The target is the protein kinase domain of human tyrosine-protein kinase Fgr.

Target sequence: ITLERRLGTGCFGDVWLGTWNGSTKVAVKTLKPGTMSPKAFLEEAQVMKLLRHDKLVQLYAVVSEEPIYIVTEFMCHGSLLDFLKNPEGQDLRLPQLVDMAAQVAEGMAYMERMNYIHRDLRAANILVGERLACKIADFGLARLIKDDEYNPCQGSKFPIKWTAPEAALFGRFTIKSDVWSFGILLTELITKGRIPYPGMNKREVLEQVEQGYHMPCPPGCPASLYEAMEQTWRLDPEERPTFEYLQSFLEDYF

Starting minibinder sequence: QHKDLTIEATIRPMPGNFYEVDLVITIDGRRIKISVFPTPEPGETDEEIVQRAIDMALELVDEMQ

Structure prediction before any mutation:
């Protein structure tokens, strides 16, 4: 593997573009020593090695002693959030946006069948490749903060605007809290990357959502798609649809 | 060039038609642990899968040098 250029810098290390065997493009995550424990950094790889699906970013290799590397599939258009804001993403029409949503729902339906929870589903954690392929990334990173629960009392940043109220208030992360996050992701798609709940801060969002508030129908969003969003935001998690249903609904939407 | 190279390999199948190959590579007294997750090519034997994993891992070791 030849590391060709740095694609970005995170608080825990760099991401590089590399070439494996002279022809295969890969992404290489490196751990910056002293920023987090190797065990915590490698927890993403422990989840990734158990999951293999066309709509999930594939793990290729792990170097488990320093220097620590996680080697994955390369996605040429980067995050969905950034892509939506680029000129190419701004030109996307509803059929393309619904197809991208269907691909995300397909990957999450796989995770649902495997009894896995993403905990951080949002456009920033979806990667886009050739021909608008969408693949779920960064699954499992939410666990790096503490145990299997996301602990808000640690003062760490977590995405309140994407997080179901039962998960945000009581740590009850389930596949149904991922369904809530998917509804927020749908608004990101339709609005071409607009931040959810514009004009509201994190505290305001949590207070209002707890009382049953949710975002209004975005401009240009069909009523039937908005109805699906509303289903994902039901206060009772058991009333929210499955990802299997959402996948089928989006694939058959037209 | 490496004067003292040993490789210990363990292969096991994973759900979904791929493998985990765990490698412990010792090069000139340095011990490196690498796991590779290959998808088998049609007709490929376990030995061939392990060899591809070793080849990839050695490329990673060379980059780490």
């Amino acid at each position: 593997i030849t590391l060709e250029r740095r694609l970005g810098t995170g608080c825990f290390g760099d991401v590089w573009l590399g070439t494996w065997n002279g022809s295969t493009k890969v992404a290489v995550k490196t751990l910056k020593p002293g920023t987090m424990s190797p065990k915590a950094f490698l927890e993403e790889a422990q989840v990734m090695k158990l999951l293999r699906h066309d709509k999930l970013v594939q793990l290729y290799a792990v170097v488990s002693e320093e220097p620590i590397y996680i080697v994955t599939e390369f996605m040429c258009h980067g995050s969905l959030l950034d892509f939506l804001k680029n000129p190419e993403g701004q030109d996307l029409r509803l059929p393309q946006l619904v197809d991208m949503a269907a691909q995300v729902a397909e990957g999450m339906a796989y995770m649902e069948r495997m009894n896995y929870i993403h905990r951080d589903l949002r456009a920033a954690n979806i990667l886009v490749g050739e021909r608008l392929a969408c693949k779920i990334a960064d699954f499992g990173l939410a666990r790096l903060i503490k145990d299997d629960e996301y602990n808000p009392c640690q003062g760490s940043k977590f995405p309140i605007k994407w997080t179901a109220p039962e998960a945000a208030l009581f740590g009850r992360f389930t596949i149904k809290s991922d369904v809530w996050s998917f509804g927020i992701l749908l608004t990101e798609l339709i609005t071409k990357g607009r931040i959810p709940y514009p004009g509201m801060n994190k505290r305001e969002v949590l207070e209002q959502v707890e009382q049953g508030y949710h975002m209004p129908c975005p401009p240009g969003c069909p009523a039937s798609l908005y109805e699906a969003m509303e289903q994902t935001w039901r206060l009772d998690p058991e009333e929210r649809p499955t990802f299997e249903y959402l996948q089928s609904f989006l694939e058959d939407y037209f | 060039q490496h004067k003292d190279l040993t490789i210990e390999a363990t292969i096991r199948p994973m759900p979904g038609n791929f493998y985990e190959v765990d490698l412990v590579i010792t090069i000139d007294g340095r011990r490196i642990k690498i796991s590779v997750f290959p998808t088998p090519e049609p007709g490929e034997t376990d030995e061939e899968i392990v060899q591809r994993a070793i080849d990839m891992a050695l490329e990673l070791v060379d980059e780490m040098q």

All structures and changes in binding described here come from computation, not experiment.

What happens when the starting binder receives Phe18His/Lys33Asn/Glu59Ser? Predicted affinity barely moves. In a binder loop, His18 still lies against the target's Arg52 and adds a hydrogen bond to its Lys49 backbone. On the binder's third strand, Asn33 replaces a salt bridge to target Glu65 with a hydrogen bond, while Ser59 on the helix bonds to target Ile1 but no longer to Asn21. The starting design remains the template, the best design so far, from which each new variant is made.

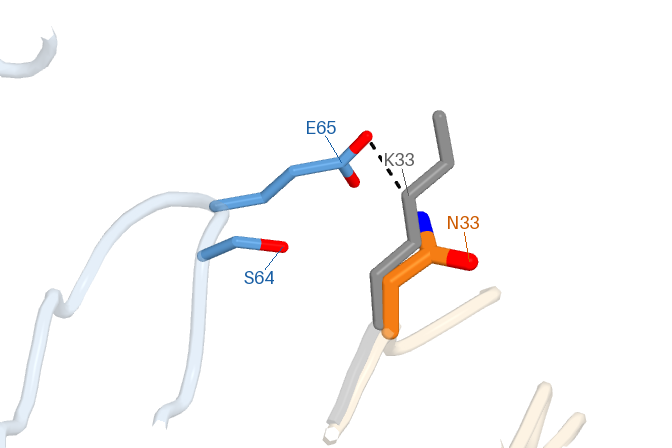
Lys33Asn beside target Ser64 and Glu65, with the old side chain in gray, the new one in orange and target residues in blue. Dashes in these pictures mark polar contacts in a single prediction; the description keeps to bonds found in a majority of the models.

How does Phe18Leu/Phe37Thr/Glu59Ile/Met64Trp compare? Predicted affinity falls sharply, and the template stays. The variant cannot be placed reliably on the target, so its contacts are unknown. In the template, loop residue Phe37 rests against the target's Lys49, Leu59 and Ala61. A small threonine may be unable to cover that surface, though any of the four swaps could contribute.

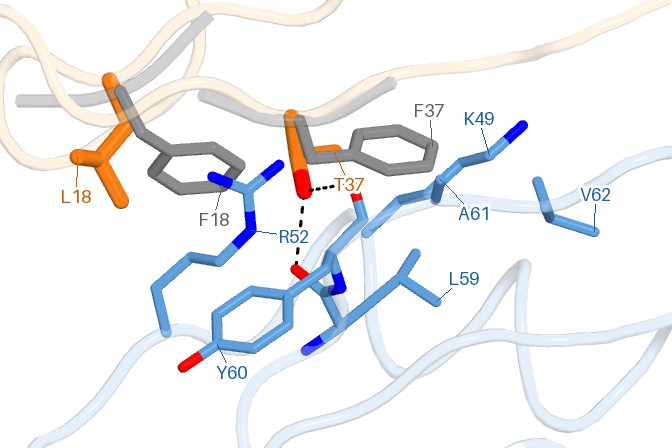
Phe37Thr and Phe18Leu, with target Lys49, Arg52, Leu59 and Ala61.

What does Glu63Leu do by itself on the binder's helix? Predicted affinity rises. Glutamate touches only the target's Leu3, whereas leucine also reaches its Ile1 and Tyr69. These residues form a largely nonpolar patch, which probably suits a hydrocarbon side chain better than a carboxylate that is costly to remove from water. Leu63 becomes part of the template.

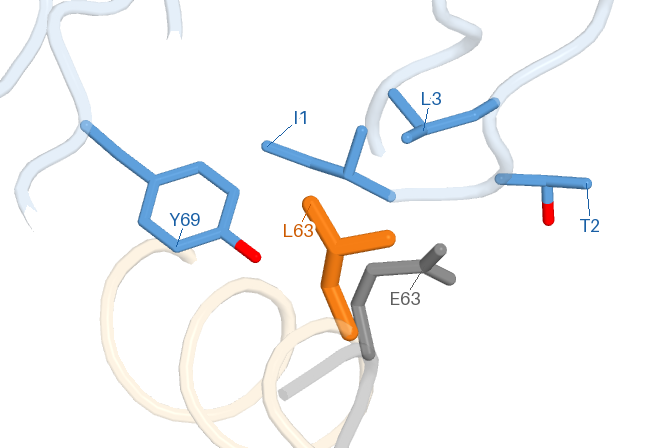
Glu63Leu, with target Ile1, Thr2, Leu3 and Tyr69.

What follows from adding Ser35Gln/Ala57Ile/Glu59Tyr/Leu63Phe? There is a large fall in predicted affinity, and nothing is kept. Binder Phe63 retains contact with target Leu3 but loses Ile1 and Tyr69, and binder Tyr59 gives up hydrogen bonds to the target backbone at Ile1 and Asn21. The binder's Gln35 preserves its backbone pairing, and Ile57 stays peripheral. The two rings may fit this side of the helix poorly, although neither is tested alone.

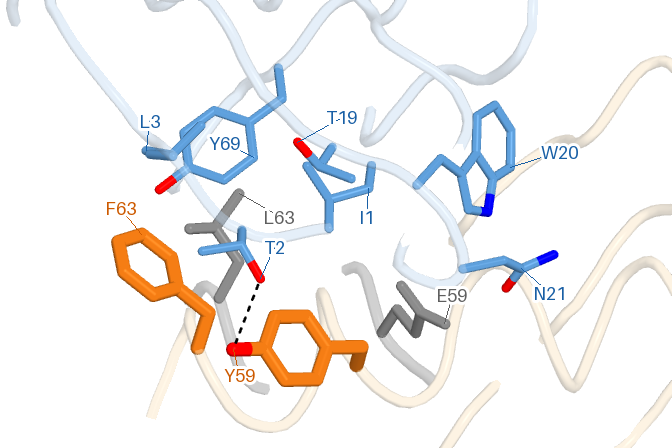
Glu59Tyr and Leu63Phe, with target Ile1, Leu3, Trp20, Asn21 and Tyr69.

How does the template respond to Arg12Tyr/Glu59Lys/Leu60Phe/Leu63Tyr? Predicted affinity falls, so these swaps are dropped. Replacing binder Arg12 removes a positive charge near target Lys49, and binder Phe60 reaches target Val63 and Tyr69 in place of Val71. However, the binder's Lys59 loses glutamate's hydrogen bonds, and its Tyr63 leaves target Leu3 and Tyr69. Those losses along the helix may outweigh any relief of repulsion.

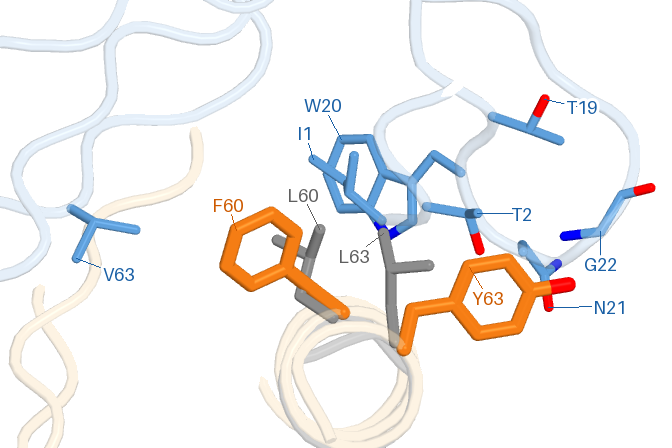
Leu60Phe and Leu63Tyr near target Ile1, Thr2 and Val63, with the old binder laid onto the new pose.

Where does Phe18His/Phe37Arg/Asp55Arg/Leu60Ile lead? Predicted affinity falls steeply, leaving the template as it is. Binder Arg37 keeps the backbone hydrogen bond to target Tyr60, but loses contact with the target's Ala61 and brings a positive charge close to its Arg52. Binder Ile60 only grazes target Ile1 and Val71, where leucine sits snugly. Repulsion and looser packing are both plausible causes, and this variant cannot separate them.

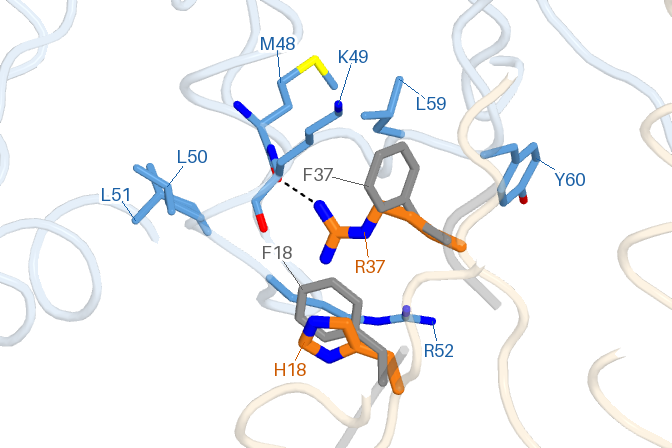
Phe37Arg and Phe18His, with target Met48, Lys49, Arg52, Leu59 and Tyr60.

What is the effect of Arg12Met/Leu60Lys/Met64Arg? Predicted affinity falls far below that of the template, which is retained. Binder Lys60 trades target Val71 for Ala61, and binder Arg64 loses target Val63. The binder's unchanged Glu59 also loses its hydrogen bond to the target's Ile1 backbone. A likely explanation is that two charged side chains now face a mostly hydrophobic surface.

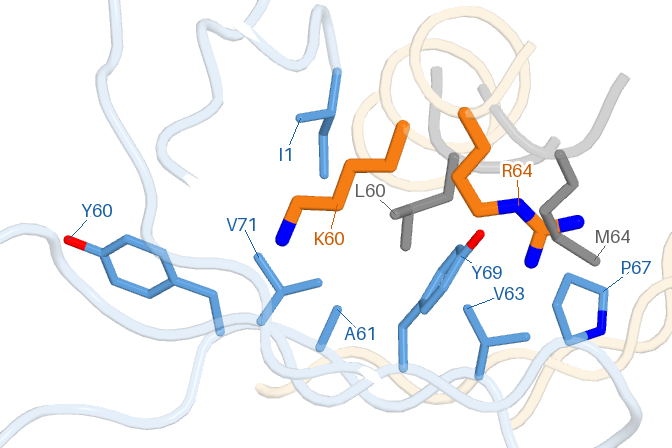
Leu60Lys and Met64Arg, with target Ile1, Ala61, Val63, Pro67, Tyr69 and Val71.

How does Phe18Tyr/Lys33Arg/Phe37Tyr/Thr39Asp fare? Predicted affinity rises, and all four swaps enter the template. Binder Tyr18 adds a hydrogen bond to the target's Lys49 backbone while staying against its Arg52. Binder Asp39 turns a hydrogen bond with that arginine into a salt bridge and also bonds to target Gln58. The binder's Arg33 and Tyr37 keep most of their predecessors' contacts. Adding polar bonds while preserving the rings may explain the gain, but no single swap can be credited.

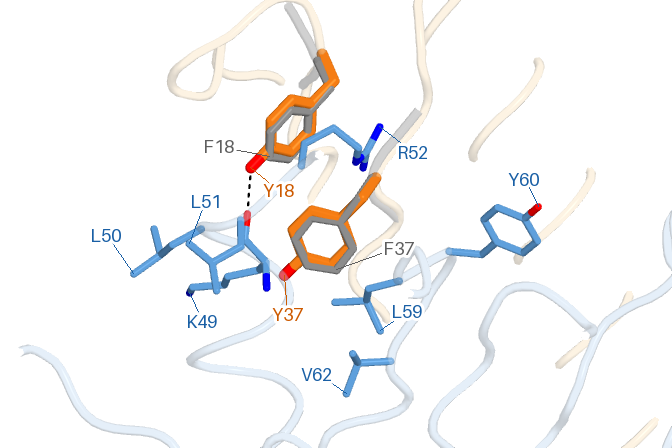
Phe37Tyr and Phe18Tyr, with target Lys49, Arg52, Leu59 and Tyr60.

What does a larger ring do in Tyr18Trp? Predicted affinity stays about level. Tryptophan keeps the hydrogen bond to the target's Lys49 backbone and the contact with its Arg52, and spreads onto its Leu50 and Leu51. Either ring can donate a hydrogen bond and offer a flat face to arginine, which may be why they perform alike. The template keeps Tyr18.

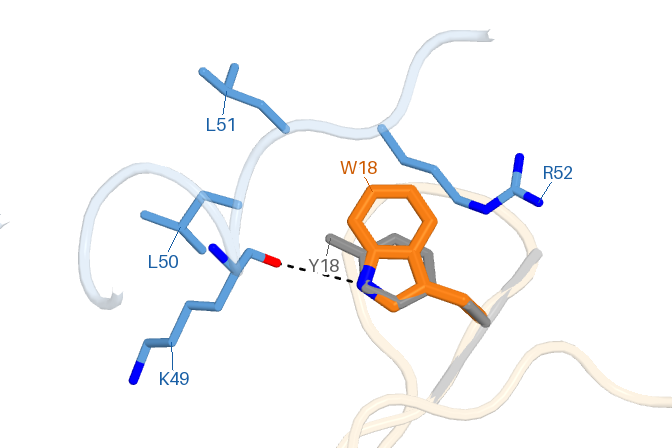
Tyr18Trp, with target Lys49, Leu50, Leu51 and Arg52.

What comes of Ser35Val/Tyr37Trp/Met56Leu/Glu59Met? Predicted affinity is essentially unchanged, and the template stands. Binder Trp37 adds contact with target Ala61 and Val62, while binder Val35 maintains backbone pairing with that valine. In exchange, the binder's Met59 lacks glutamate's hydrogen bonds, and its Arg33 loses hold of target Ser64 and Glu65. Gains and losses may cancel, or these contacts may each matter little.

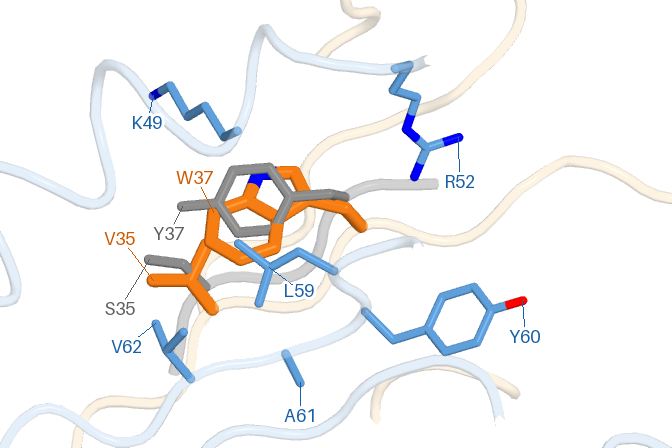
Tyr37Trp and Ser35Val, with target Lys49, Leu59, Ala61 and Val62.

And what about Tyr18Trp/Val36Ile/Tyr37Glu? Predicted affinity falls by a wide margin, and the variant is set aside. Binder Glu37 loses the packing against target Lys49 and the hydrogen bond from its own backbone to target Arg52. The binder's Trp18 no longer bonds to the target backbone, and its Ile36 makes only glancing contact. Since Tyr18Trp alone is neutral, losing the ring at position 37 is the leading suspect, though Val36Ile could contribute.

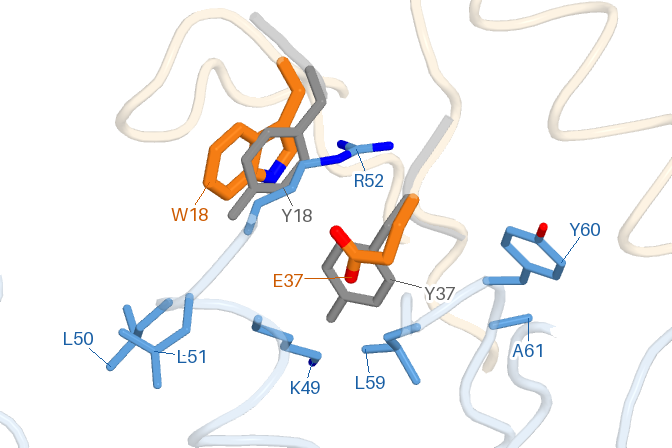
Tyr37Glu and Tyr18Trp, with target Lys49, Arg52, Leu59 and Tyr60.

What does Arg31Met do on the binder's third strand? Predicted affinity holds steady. Both side chains only brush the target's Glu65, so removing the positive charge breaks no established salt bridge, and methionine finds no new surface to cover. Arg31 stays in the template.

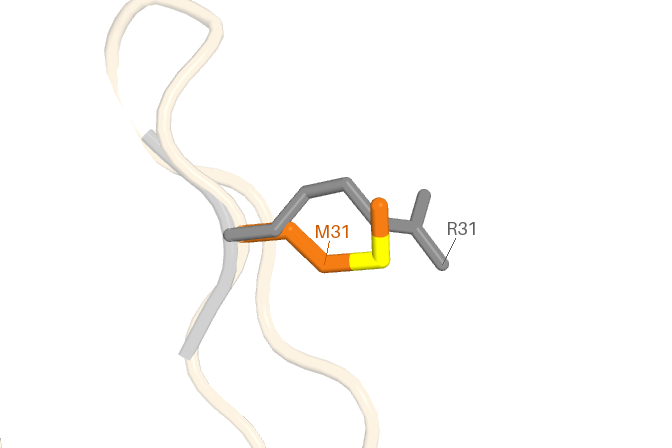
Arg31Met, with no target residue near enough to be drawn.

How does His2Tyr/Ile27Val/Met56Lys turn out? It brings a rise in predicted affinity, and all three swaps are carried forward. On the binder's helix, Lys56 stays against target Trp20 and gains a hydrogen bond to it through its own backbone, while giving up target Tyr60 and Ala61. Binder Leu63 also regains a contact with target Ile1. Binder positions 2 and 27 have no lasting target contact before or after. The helix may sit slightly better, but the contacts do not show which swap is responsible.

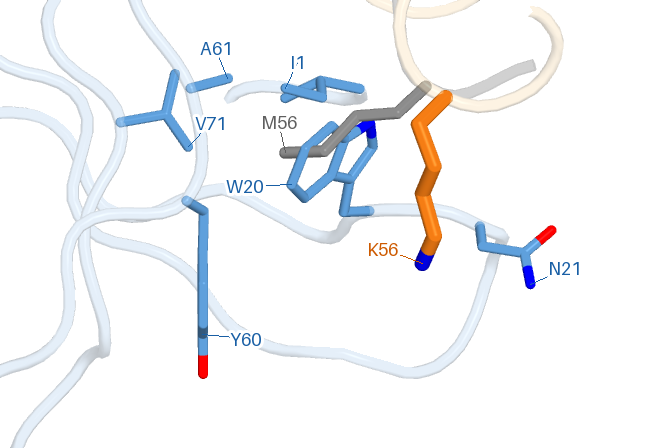
Met56Lys, with target Trp20, Asn21, Tyr60 and Ala61.

What happens with Pro15Arg in a binder loop? Predicted affinity remains much the same. Proline rests on target Leu50, whereas arginine reaches target Met114, and the binder's neighbouring Met14 loses contact with target Lys49. The loop seems to exchange one modest set of contacts for another, and the template retains Pro15.

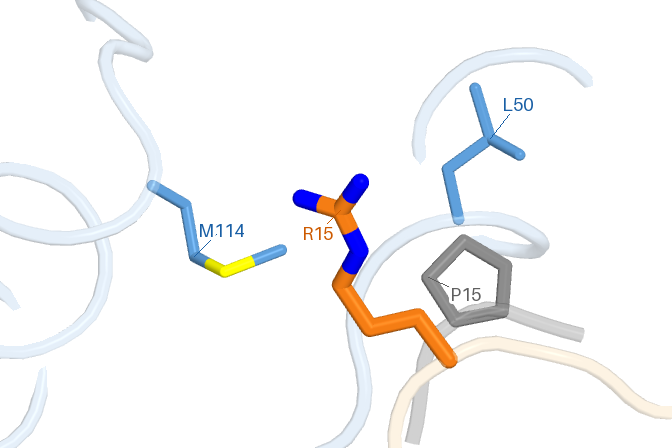
Pro15Arg, with target Leu50 and Met114.

How does Glu41Leu/Lys56Tyr/Met64Gln compare with the template? Predicted affinity shows no clear change, and the swaps are not adopted. Binder Tyr56 engages target Trp20 just as lysine does, suggesting that a positive charge is not essential here. Binder Gln64 loses target Val63 but stays against the target's Pro67 and Tyr69 and hydrogen bonds to its backbone at Glu65 and Pro67, which may compensate. Binder position 41 remains outside the interface.

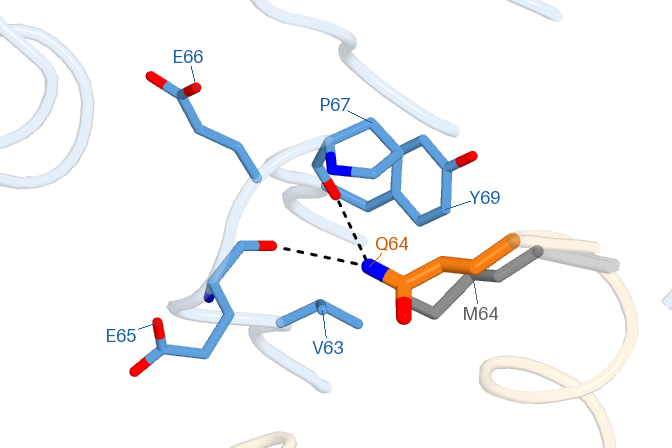
Met64Gln, with target Val63, Glu65, Pro67 and Tyr69.

What if Asp39Thr restores the starting residue in that loop position? Predicted affinity hardly shifts. The salt bridge to target Arg52 reverts to a hydrogen bond, which apparently serves about as well. This suggests that the earlier four-swap gain does not rest mainly on Asp39, although the surrounding design has since changed. The template keeps the aspartate.

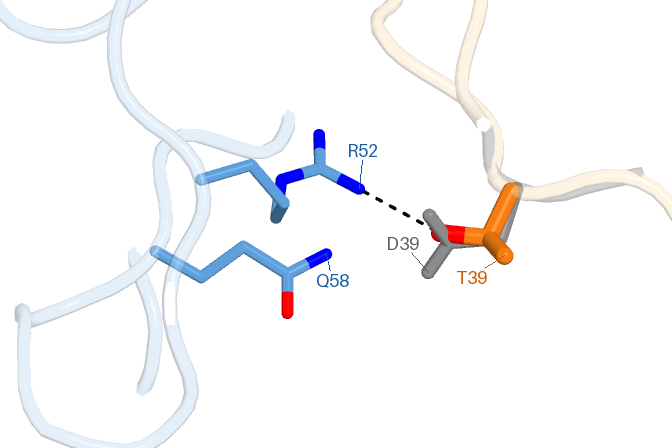
Asp39Thr, with target Arg52 and Gln58.

What results from Tyr18Asp alone? Predicted affinity falls sharply, so Tyr18 stays. Aspartate forms a salt bridge with target Arg52 but loses both the packing and the hydrogen bond at target Lys49. Meanwhile, that arginine loses its salt bridge to binder Asp39 and its hydrogen bond to the backbone of binder Tyr37. The new charge appears to compete for an already engaged partner while sacrificing the ring's reach.

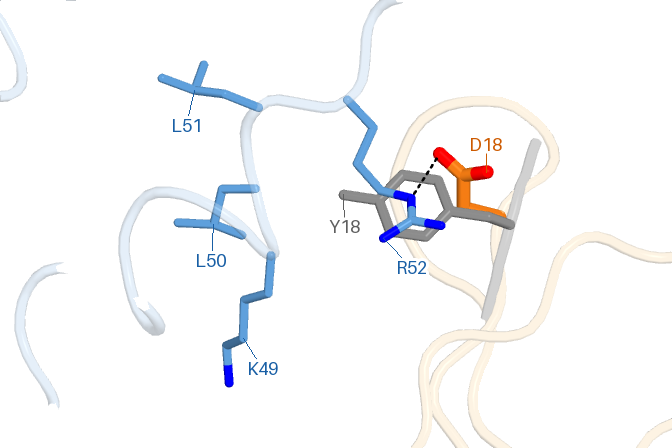
Tyr18Asp, with target Lys49, Leu50, Leu51 and Arg52.

How does the binder fare with Arg33His/Ser35Leu/Glu59Trp? Predicted affinity falls, and the template is unchanged. Binder His33 adds a hydrogen bond to target Ser64 but loses the salt bridge to target Glu65, and binder Leu35 keeps its backbone pairing. Binder Trp59 bonds to target Asn21 but lacks glutamate's side-chain bonds to the target backbone. Earlier variants tolerate similar losses, so the contacts do not clearly explain this fall.

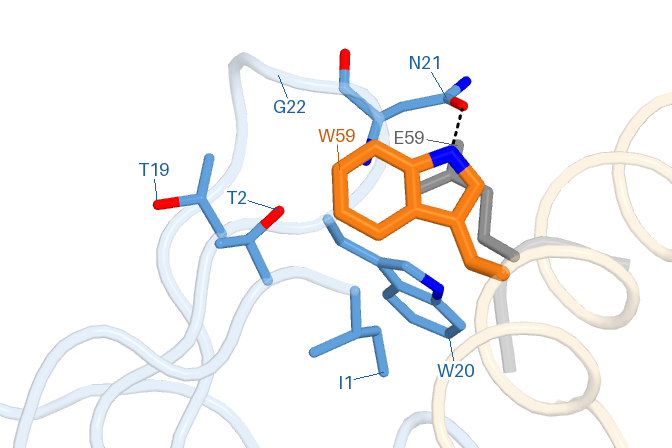
Glu59Trp, with target Ile1, Trp20 and Asn21.

The best design overall carries His2Tyr/Phe18Tyr/Ile27Val/Lys33Arg/Phe37Tyr/Thr39Asp/Met56Lys/Glu63Leu. Its predicted affinity is far above that of the starting binder, and its interface is modelled with confidence.

Its sequence is: QYKDLTIEATIRPMPGNYYEVDLVITVDGRRIRISVYPDPEPGETDEEIVQRAIDKALELVDLMQ

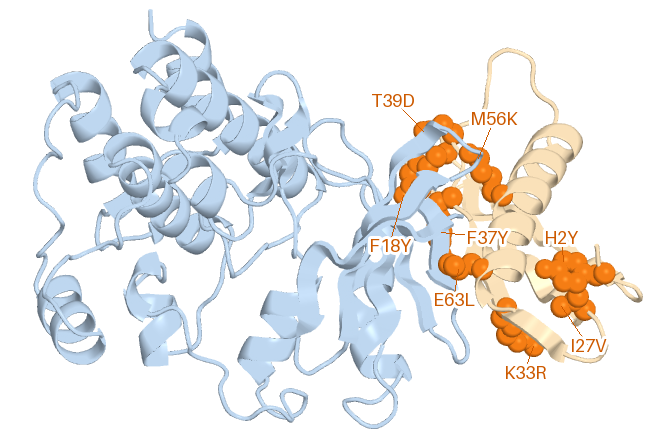
The whole final complex, with the target in pale blue, the binder in pale orange and side chains that differ from the start as orange spheres.

The predictions favor a binder that pairs backbone to backbone with the target, through binder positions 33, 35 and 37 against target Ser64, Val62 and Tyr60. Beside this pairing, they favor aromatic rings at binder positions 18 and 37, around the target's Lys49, Arg52 and Leu59. Tyrosine serves at both, and tryptophan is tolerated. Aspartate at 18 is costly by itself, and every variant with threonine, arginine or glutamate at 37 suffers a large predicted loss, though always alongside other swaps. At binder position 39, either aspartate or threonine can partner target Arg52.

Along the binder's helix, the clearest predicted preference is leucine over glutamate at 63, facing target Ile1, Leu3 and Tyr69. Aromatic rings at 63, replacements for Leu60, and arginine or tryptophan at 64 appear only in combinations that lower predicted affinity, so they are best avoided, although their individual effects are unknown. Methionine or glutamine suits binder position 64. Position 56 accepts varied side chains that lie against target Trp20, and glutamate at 59 bonds to the target backbone, though serine and methionine are tolerated in combination. Overall, the predictions favor preserving the backbone pairing, the two rings and the helix's nonpolar face over adding a charge at their expense.